# Fitting a Helical Minibinder to a DUF2267 Protein

A surface made of small nonpolar side chains, polar groups and exposed backbone poses a double problem: a binder must cover the nonpolar atoms while leaving the polar ones with hydrogen-bond partners. Such a site spans helices and loops of a DUF2267 domain-containing protein from the Terrabacteria group, and an 86-residue minibinder meets it with two helices. All structures and outcomes here are computed, with nothing measured in a laboratory.

Target sequence: MQYEEFIEKVRDRTQSTPATAAIATASTLTTLGERVSGGEAEDLASQLPKELKGQLSGQPQENAGSFSIDEFFQRVARREGVSNQQAQEHAKAVIRVISEAVTGGELKDVQSQLPVEFAPLFG

Starting binder: DEEEEEDREIRRILFKIFNIVQQLLGELKRAKKEAEEEEEDEEEEEEEEELEKLKKIAQEILEIVKKLMREVDKRIEEREEKKKKQ

Co-folded model of the target and the binder:
């Protein structure tokens, strides 16, 4: 899946614009990279468009990867400049498009690093 | 028409800049963490402070680019809505 197709799919799922979809994607991937840095994150990032790889795999873990799902959504909301509710909807949409873009168990491997409270993010 | 094509080209350029600035922020964040993990001395503390300043500048640029991306999208959407009403 190429970058333009990825962003189009996010736009469709969020009923938004290309700019909103790109910003939501970057905000979600950056926040995810802060929570789940490691080999599984690199494996997932390797199947993403090149424009998105650095947002996930190039980010070191800042808080020892221990922040909650609530903090996850707050960081996404702050980075996007949207409400917490919109950030949750956007983040979930981004993860669903990732699931369409990647093969194997790469997304499940990332999810396995996370507490069960993160399950709603992966749907 | 020519205005619509120009807006789409501007959007394409803004998306490239957006992704470059995002990559820069990732690299600066990684470099700053590496500096924090080394032995502390005066050179290392100065490098860490410089990287933080660069990170703040890049974040300010990112906010400007996000605003411009939203403005251009708004212009394109408004033009498309006018076409649907014609």
């Amino acid at each position: 899946m190429q970058y333009e197709e990825f962003i189009e799919k996010v736009r469709d799922r969020t009923q938004s614009t290309p700019a909103t979809a790109a910003i939501a994607t970057a905000s979600t991937l950056t926040t995810l990279g802060e929570r789940v840095s490691g080999g599984e994150a690199e494996d997932l990032a390797s199947q993403l468009p090149k424009e998105l790889k650095g947002q996930l795999s190039g980010q070191p873990q800042e808080n020892a990867g221990s922040f909650s799902i609530d903090e996850f959504f707050q960081r996404v909301a702050r980075r996007e400049g949207v409400s917490n509710q919109q950030a949750q909807e956007h983040a979930k949409a981004v993860i669903r498009v990732i699931s369409e873009a990647v093969t194997g168990g790469e997304l499940k491997d990332v999810q396995s690093q996370l507490p069960v409270e993160f399950a709603p993010l992966f749907g | 028409d020519e205005e619509e094509e120009e807006d789409r080209e501007i959007r394409r350029i803004l998306f490239k800049i957006f992704n470059i600035v995002q990559q820069l922020l990732g690299e600066l964040k990684r470099a700053k963490k590496e500096a924090e993990e080394e032995e502390e001395d005066e050179e290392e503390e100065e490098e860490e402070e410089e990287l933080e300043k660069l990170k703040k500048i890049a974040q300010e640029i990112l906010e400007i680019v996000k605003k411009l991306m939203r403005e251009v999208d708004k212009r394109i959407e408004e033009r498309e809505e006018k076409k649907k009403k014609q």

Each mutant is made from the best design so far, the incumbent, and compared with it. Replaced residues belong to the binder, and the residues they touch belong to the target.

## The alanine-rich patch and its margins

The first mutant is F15M/K29Q. In the binder's first helix, Phe15 rests against target Tyr3, Pro18, Ala19 and Ala22, while Lys29 lies on Pro60, near the like-charged Arg79. The mutant is predicted to bind more weakly. Gln29 keeps Pro60, but Met15 reaches only Pro18, so reduced coverage of the patch is a plausible cause.

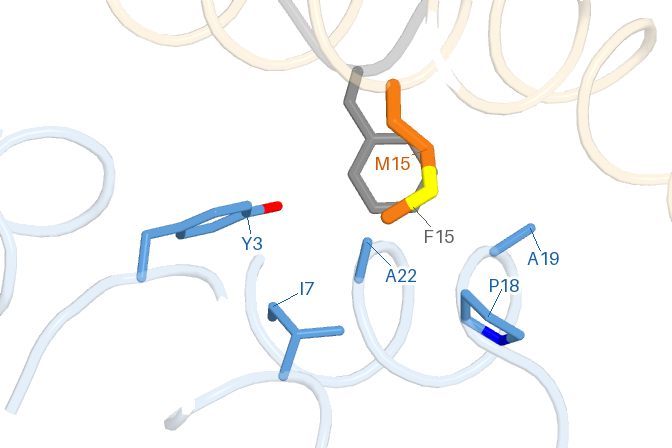
F15M beside target Tyr3, Pro18, Ala19 and Ala22, with the old side chain gray, the new one orange and target residues blue. These views use one predicted model apiece and draw its polar contacts as dashes; the text goes by what most predictions agree on, which may be fewer bonds.

K66W/D73T alters the second helix. Lys66 touches target Ile23 and hydrogen-bonds to the Arg79 backbone, and Asp73 bonds to Thr17 and the Ala19 backbone. This pair comes out far behind in the prediction. No reliable bound arrangement emerges, perhaps because those polar anchors are disrupted.

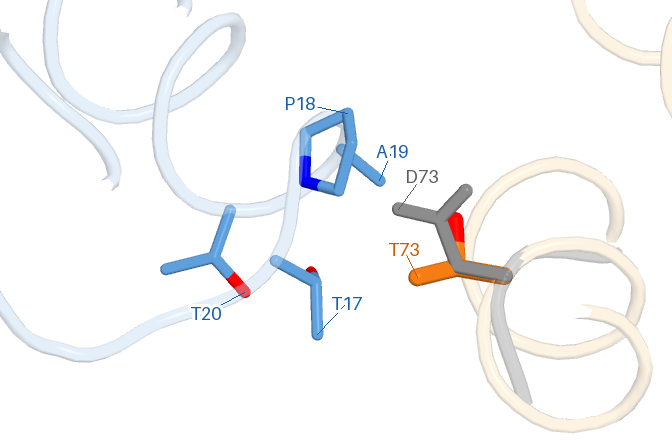
D73T laid onto the incumbent's pose, near target Thr17 and Ala19.

F15L/D73M replaces both the ring over target Tyr3 and Pro18 and the carboxylate at Thr17. It underperforms in silico. The binder sits differently, with Leu15 against Tyr3 and Glu51, its backbone bonded to Gln55, and Met73 on Pro18 and Ala19. Methionine cannot reproduce the aspartate's hydrogen bonds, which may allow the shift.

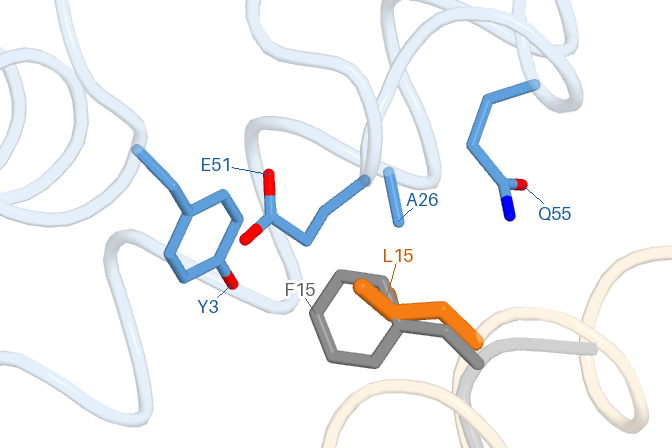
F15L near target Tyr3, Glu51 and Gln55, with the incumbent laid onto the mutant's pose.

## The loop around target Pro60

In R30F/K55L/R70E/E77I, the outgoing Arg30 and Arg70 donate hydrogen bonds to the target backbone at Gly58 and Glu80, respectively. Lys55 has no lasting contact, and Glu77 grazes Thr17. The mutant is expected to be a much weaker binder. Its placement is uncertain, but neither new side chain at 30 or 70 can donate such a bond, which may contribute.

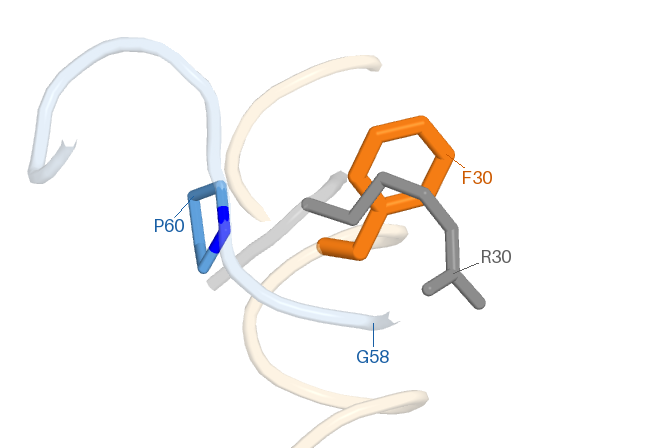
R30F beside target Gly58 and Pro60.

Q23N/R30M also exchanges the arginine bonded to target Gly58, and shortens Gln23, which has no regular partner. It is predicted to bind more tightly and becomes the incumbent. Met30 lies along Gly58, Gln59 and Pro60, Asn23 brushes Glu51, Gly54 and Gln55, and binder Asn19 gains a hydrogen bond to Gln55. A flexible nonpolar chain may suit this loop, although the effects of the two replacements cannot be separated.

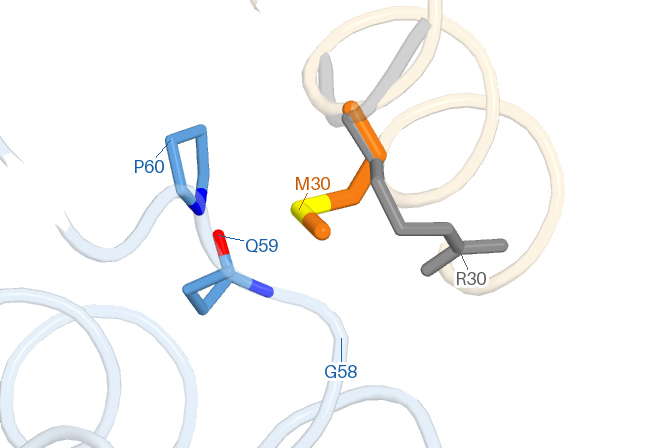
R30M with target Gly58, Gln59 and Pro60.

## The central face around target Tyr3 and Ile23

F18Y/N19W/M30H/E77A changes Phe18, which covers target Ala22, Ile23 and Ala26, and Asn19, which bonds to Tyr3 and Gln55. It also replaces Met30 on the loop and Glu77 near Thr17. Predicted binding is much weaker. Tyr18 misses Ala22, His30 only skims Pro60, and Ala77 makes no lasting contact. Trp19 keeps the Tyr3 bond and reaches Ala26 and Leu52 but loses the Gln55 bond. Crowding at the center and poorer loop coverage may both matter.

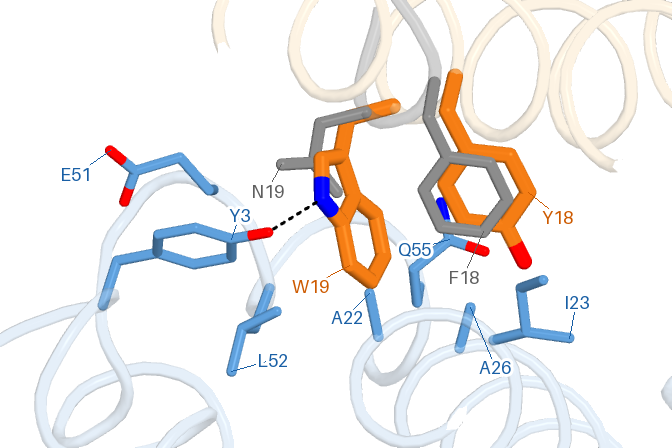
N19W and F18Y among target Tyr3, Ala22, Ile23, Ala26 and Gln55.

F15W/F18R/N23L/D73R replaces both phenylalanines on the nonpolar patch, the lightly engaged Asn23, and the aspartate bonded to target Thr17. It underperforms badly in silico, and its position on the target cannot be trusted. A charge on the nonpolar patch and a reversed charge at position 73 are both plausible liabilities.

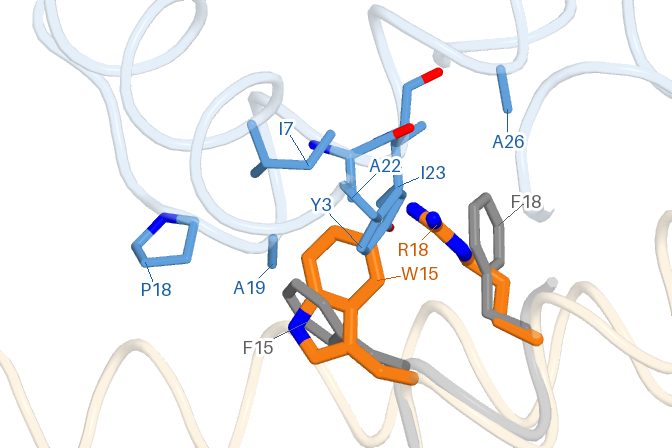
F15W and F18R laid onto the incumbent's pose, near target Tyr3, Pro18, Ala22 and Ile23.

In F15I/G26A, the old phenylalanine spans target Tyr3, Pro18, Ala19 and Ala22, while the glycine just reaches Gly58. The mutant comes out ahead in the prediction, and both replacements are carried forward. Ile15 retains all those partners except Ala19, and binder Ala26 lightly meets Gly54, Gly58 and Gln59. Binder Asn23 gains a bond to the Glu51 backbone, though Asp73 loses its bond to Ala19. Isoleucine's branching may fit the patch, or alanine may steady the helix better than glycine.

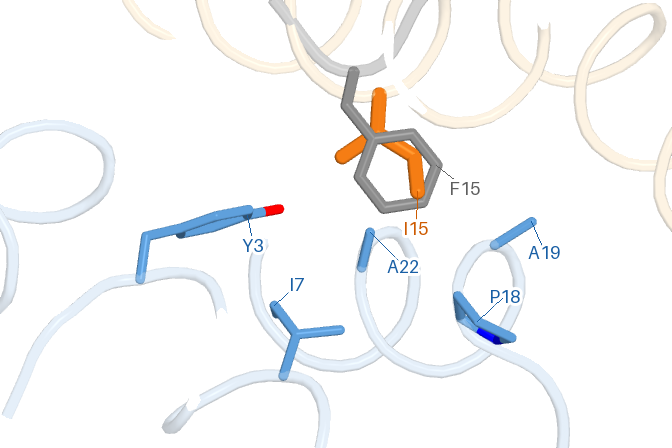
F15I beside target Tyr3, Pro18, Ala19 and Ala22.

F18I/E36T replaces the ring on target Ile23 and Ala26 and a glutamate near the like-charged Glu62. The result is expected to bind far more weakly. No dependable complex is modelled. Since easing repulsion should be harmless, suspicion falls on the lost ring.

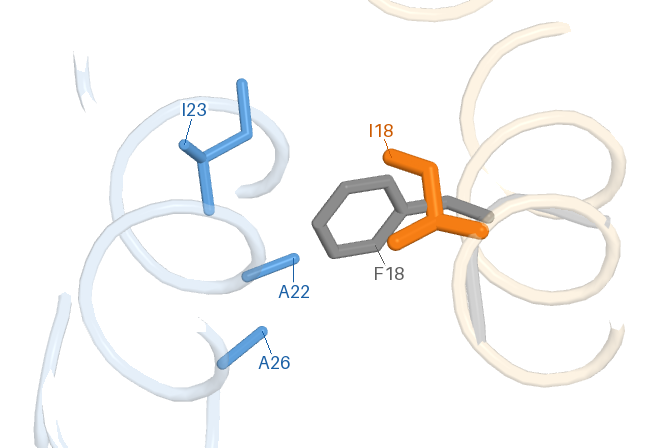
F18I laid onto the incumbent's pose, by target Ala22, Ile23 and Ala26.

E36K/D73A reverses that charge near target Glu62 and trims Asp73, which bonds to Thr17 and touches Ala19. It falls far behind in the prediction, with no well-defined placement. Lysine ought to complement Glu62, so the missing aspartate is the likelier cause.

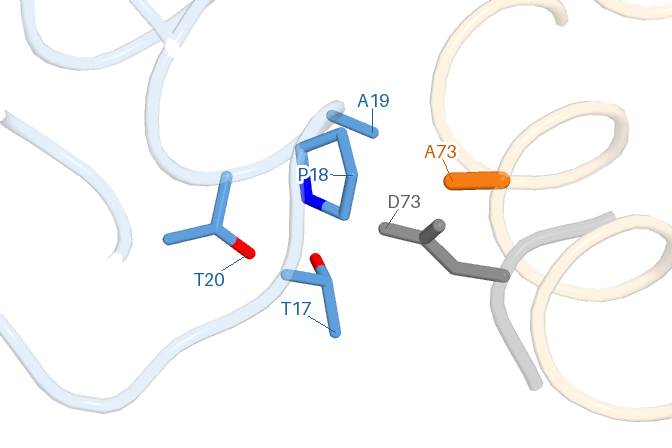
D73A beside target Thr17 and Ala19.

F18V/R70Y exchanges the ring on target Ile23 and Ala26 together with the arginine bonded to the Glu80 backbone. A much weaker binder is expected, and its contacts cannot be assigned. Valine may be too short to cover the patch, though Tyr70 could share the blame.

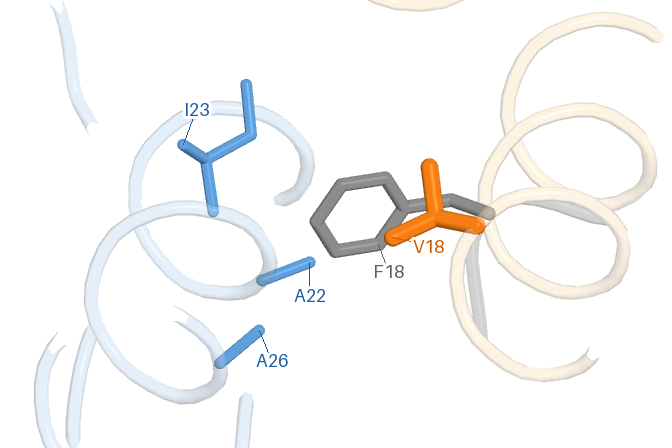
F18V laid onto the incumbent's pose, by target Ala22, Ile23 and Ala26.

## The polar rim and the adjoining core

In R11E/Q22E/E39R/R70H, the outgoing Arg11 touches target Pro18, Gln22 lies against Ala26 and Gln55, and Arg70 bonds to the Glu80 backbone. Glu39, in a binder loop, has no consistent contact. The mutant outperforms the incumbent in silico and takes its place. Glu11 and Glu22 keep the same partners, Arg39 stays free, and His70 settles on Ala19 and Ile23. Binder Phe18 regains Ala22, and Asp73 recovers its bond to the Ala19 backbone. Better seating on the patch is a reasonable inference, but no single replacement can be credited.

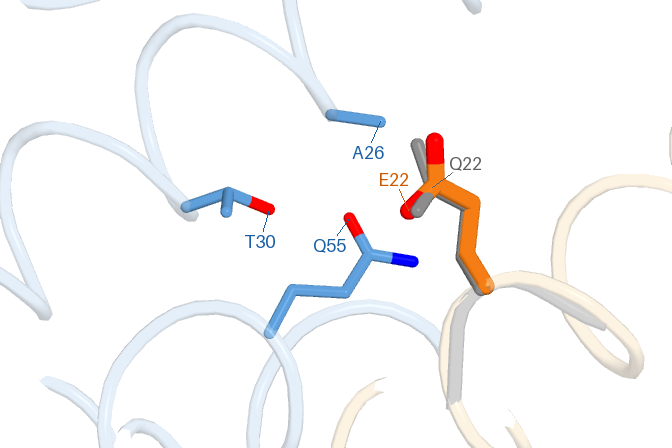
Q22E with target Ala26, Thr30 and Gln55.

R8K/L62R changes two residues that make no persistent contact with the target. Predicted binding is essentially unchanged, so the incumbent stays. Arg62 adds a hydrogen bond to the Arg79 backbone, possibly offset as binder Phe18 leaves target Ala22 and Asn19 leaves Glu51.

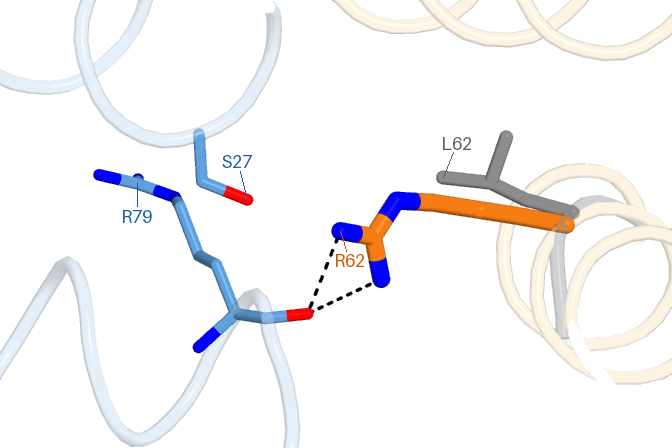
L62R near target Ser27 and Arg79.

I15Y/N19Y replaces Ile15, now on target Tyr3 and Pro18, and Asn19, bonded to Tyr3 and Gln55. The prediction puts it far behind. Tyr15 bonds to the backbone of Pro18 and Ala19 but leaves Tyr3, while Tyr19 touches Tyr3 and Glu51 without either of asparagine's bonds. The new hydrogen bonds apparently do not repay those losses and the added bulk.

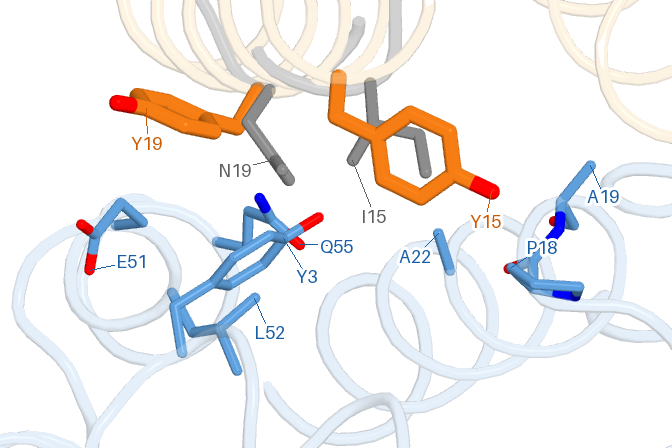
I15Y and N19Y among target Tyr3, Pro18, Ala19, Glu51 and Gln55.

F18H/K33Q/M69L/E77H involves both helices. Phe18 covers target Ala22, Ile23 and Ala26, Lys33 meets Pro60 and Glu62, Met69 rests on Ala19 and Ile23, and Glu77 grazes Thr17. The mutant is predicted to bind more weakly. Leu69 preserves its partners, but His18 keeps only Ile23, Gln33 keeps only Pro60, and His77 has none. Binder His70 also leaves Ala19 and Ile23, so thinner nonpolar coverage is a likely cost.

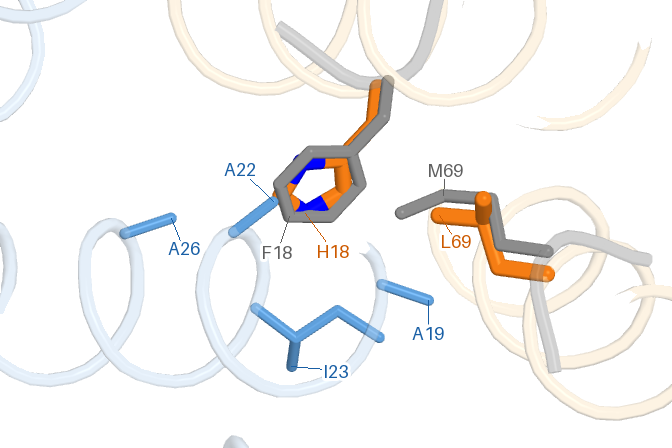
F18H and M69L beside target Ala19, Ala22, Ile23 and Ala26.

F18M/K29F replaces the same ring along with Lys29, which lies on target Pro60 and now makes a salt bridge with Glu34 and a hydrogen bond to Gln59. It underperforms by a wide margin in silico. Met18 misses Ala26, and Phe29 lies along Pro60, Gln61 and Glu62 without either polar link. Both losses probably contribute.

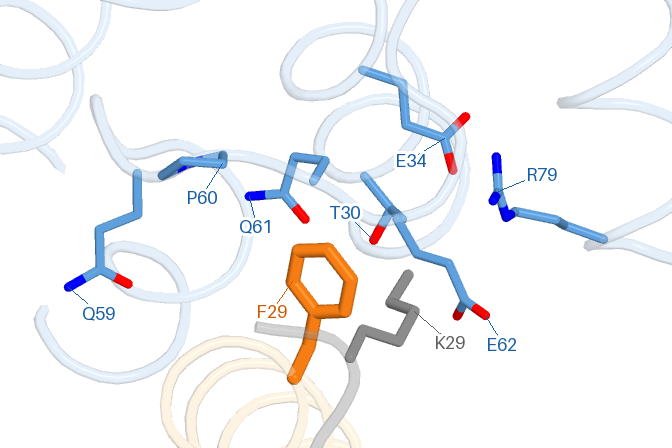
K29F among target Glu34, Gln59, Pro60, Gln61 and Glu62.

## The interface as a whole

The best design carries R11E/F15I/Q22E/Q23N/G26A/R30M/E39R/R70H and is predicted to bind much more tightly than the starting binder, with a confidently modelled interface.

Final binder: DEEEEEDREIERILIKIFNIVENLLAELKMAKKEAEEEREDEEEEEEEEELEKLKKIAQEILEIVKKLMHEVDKRIEEREEKKKKQ

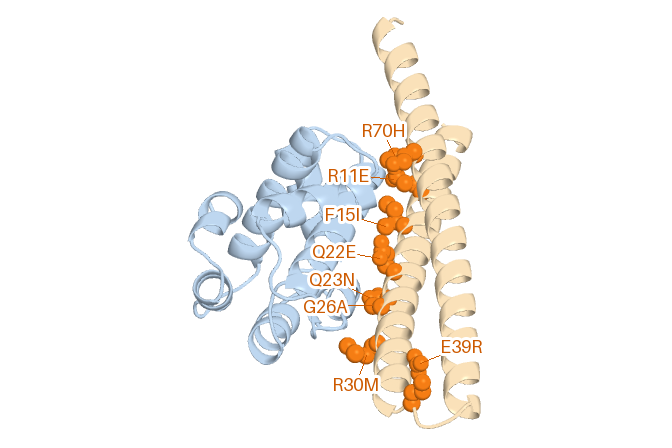
The final complex, with the target pale blue, the binder pale orange and side chains that differ from the start as orange spheres.

Because every mutant combines replacements, preferences at single positions remain inferences. The predictions favor close-fitting cover for the target surface formed by Tyr3, Pro18, Ala19, Ala22, Ile23 and Ala26. The binder supplies it with isoleucine at 15 and phenylalanine at 18, supported by methionine at 69 and histidine at 70. At the target's Pro60 loop, they favor a flexible methionine at 30, with a small alanine at 26.

Around these contacts, the favored designs keep well-placed polar groups: Asn19 for target Tyr3 and Gln55, Asn23 for the Glu51 backbone, Lys29 for Glu34 and Gln59, Lys66 for the Arg79 backbone, and Asp73 for Thr17 and the Ala19 backbone. The predictions argue against giving up Phe18, Lys29 or Asp73, since every mutant that does so falls behind. They also disfavor designs with tyrosine or tryptophan at 15 or 19, or with an aromatic ring at 30.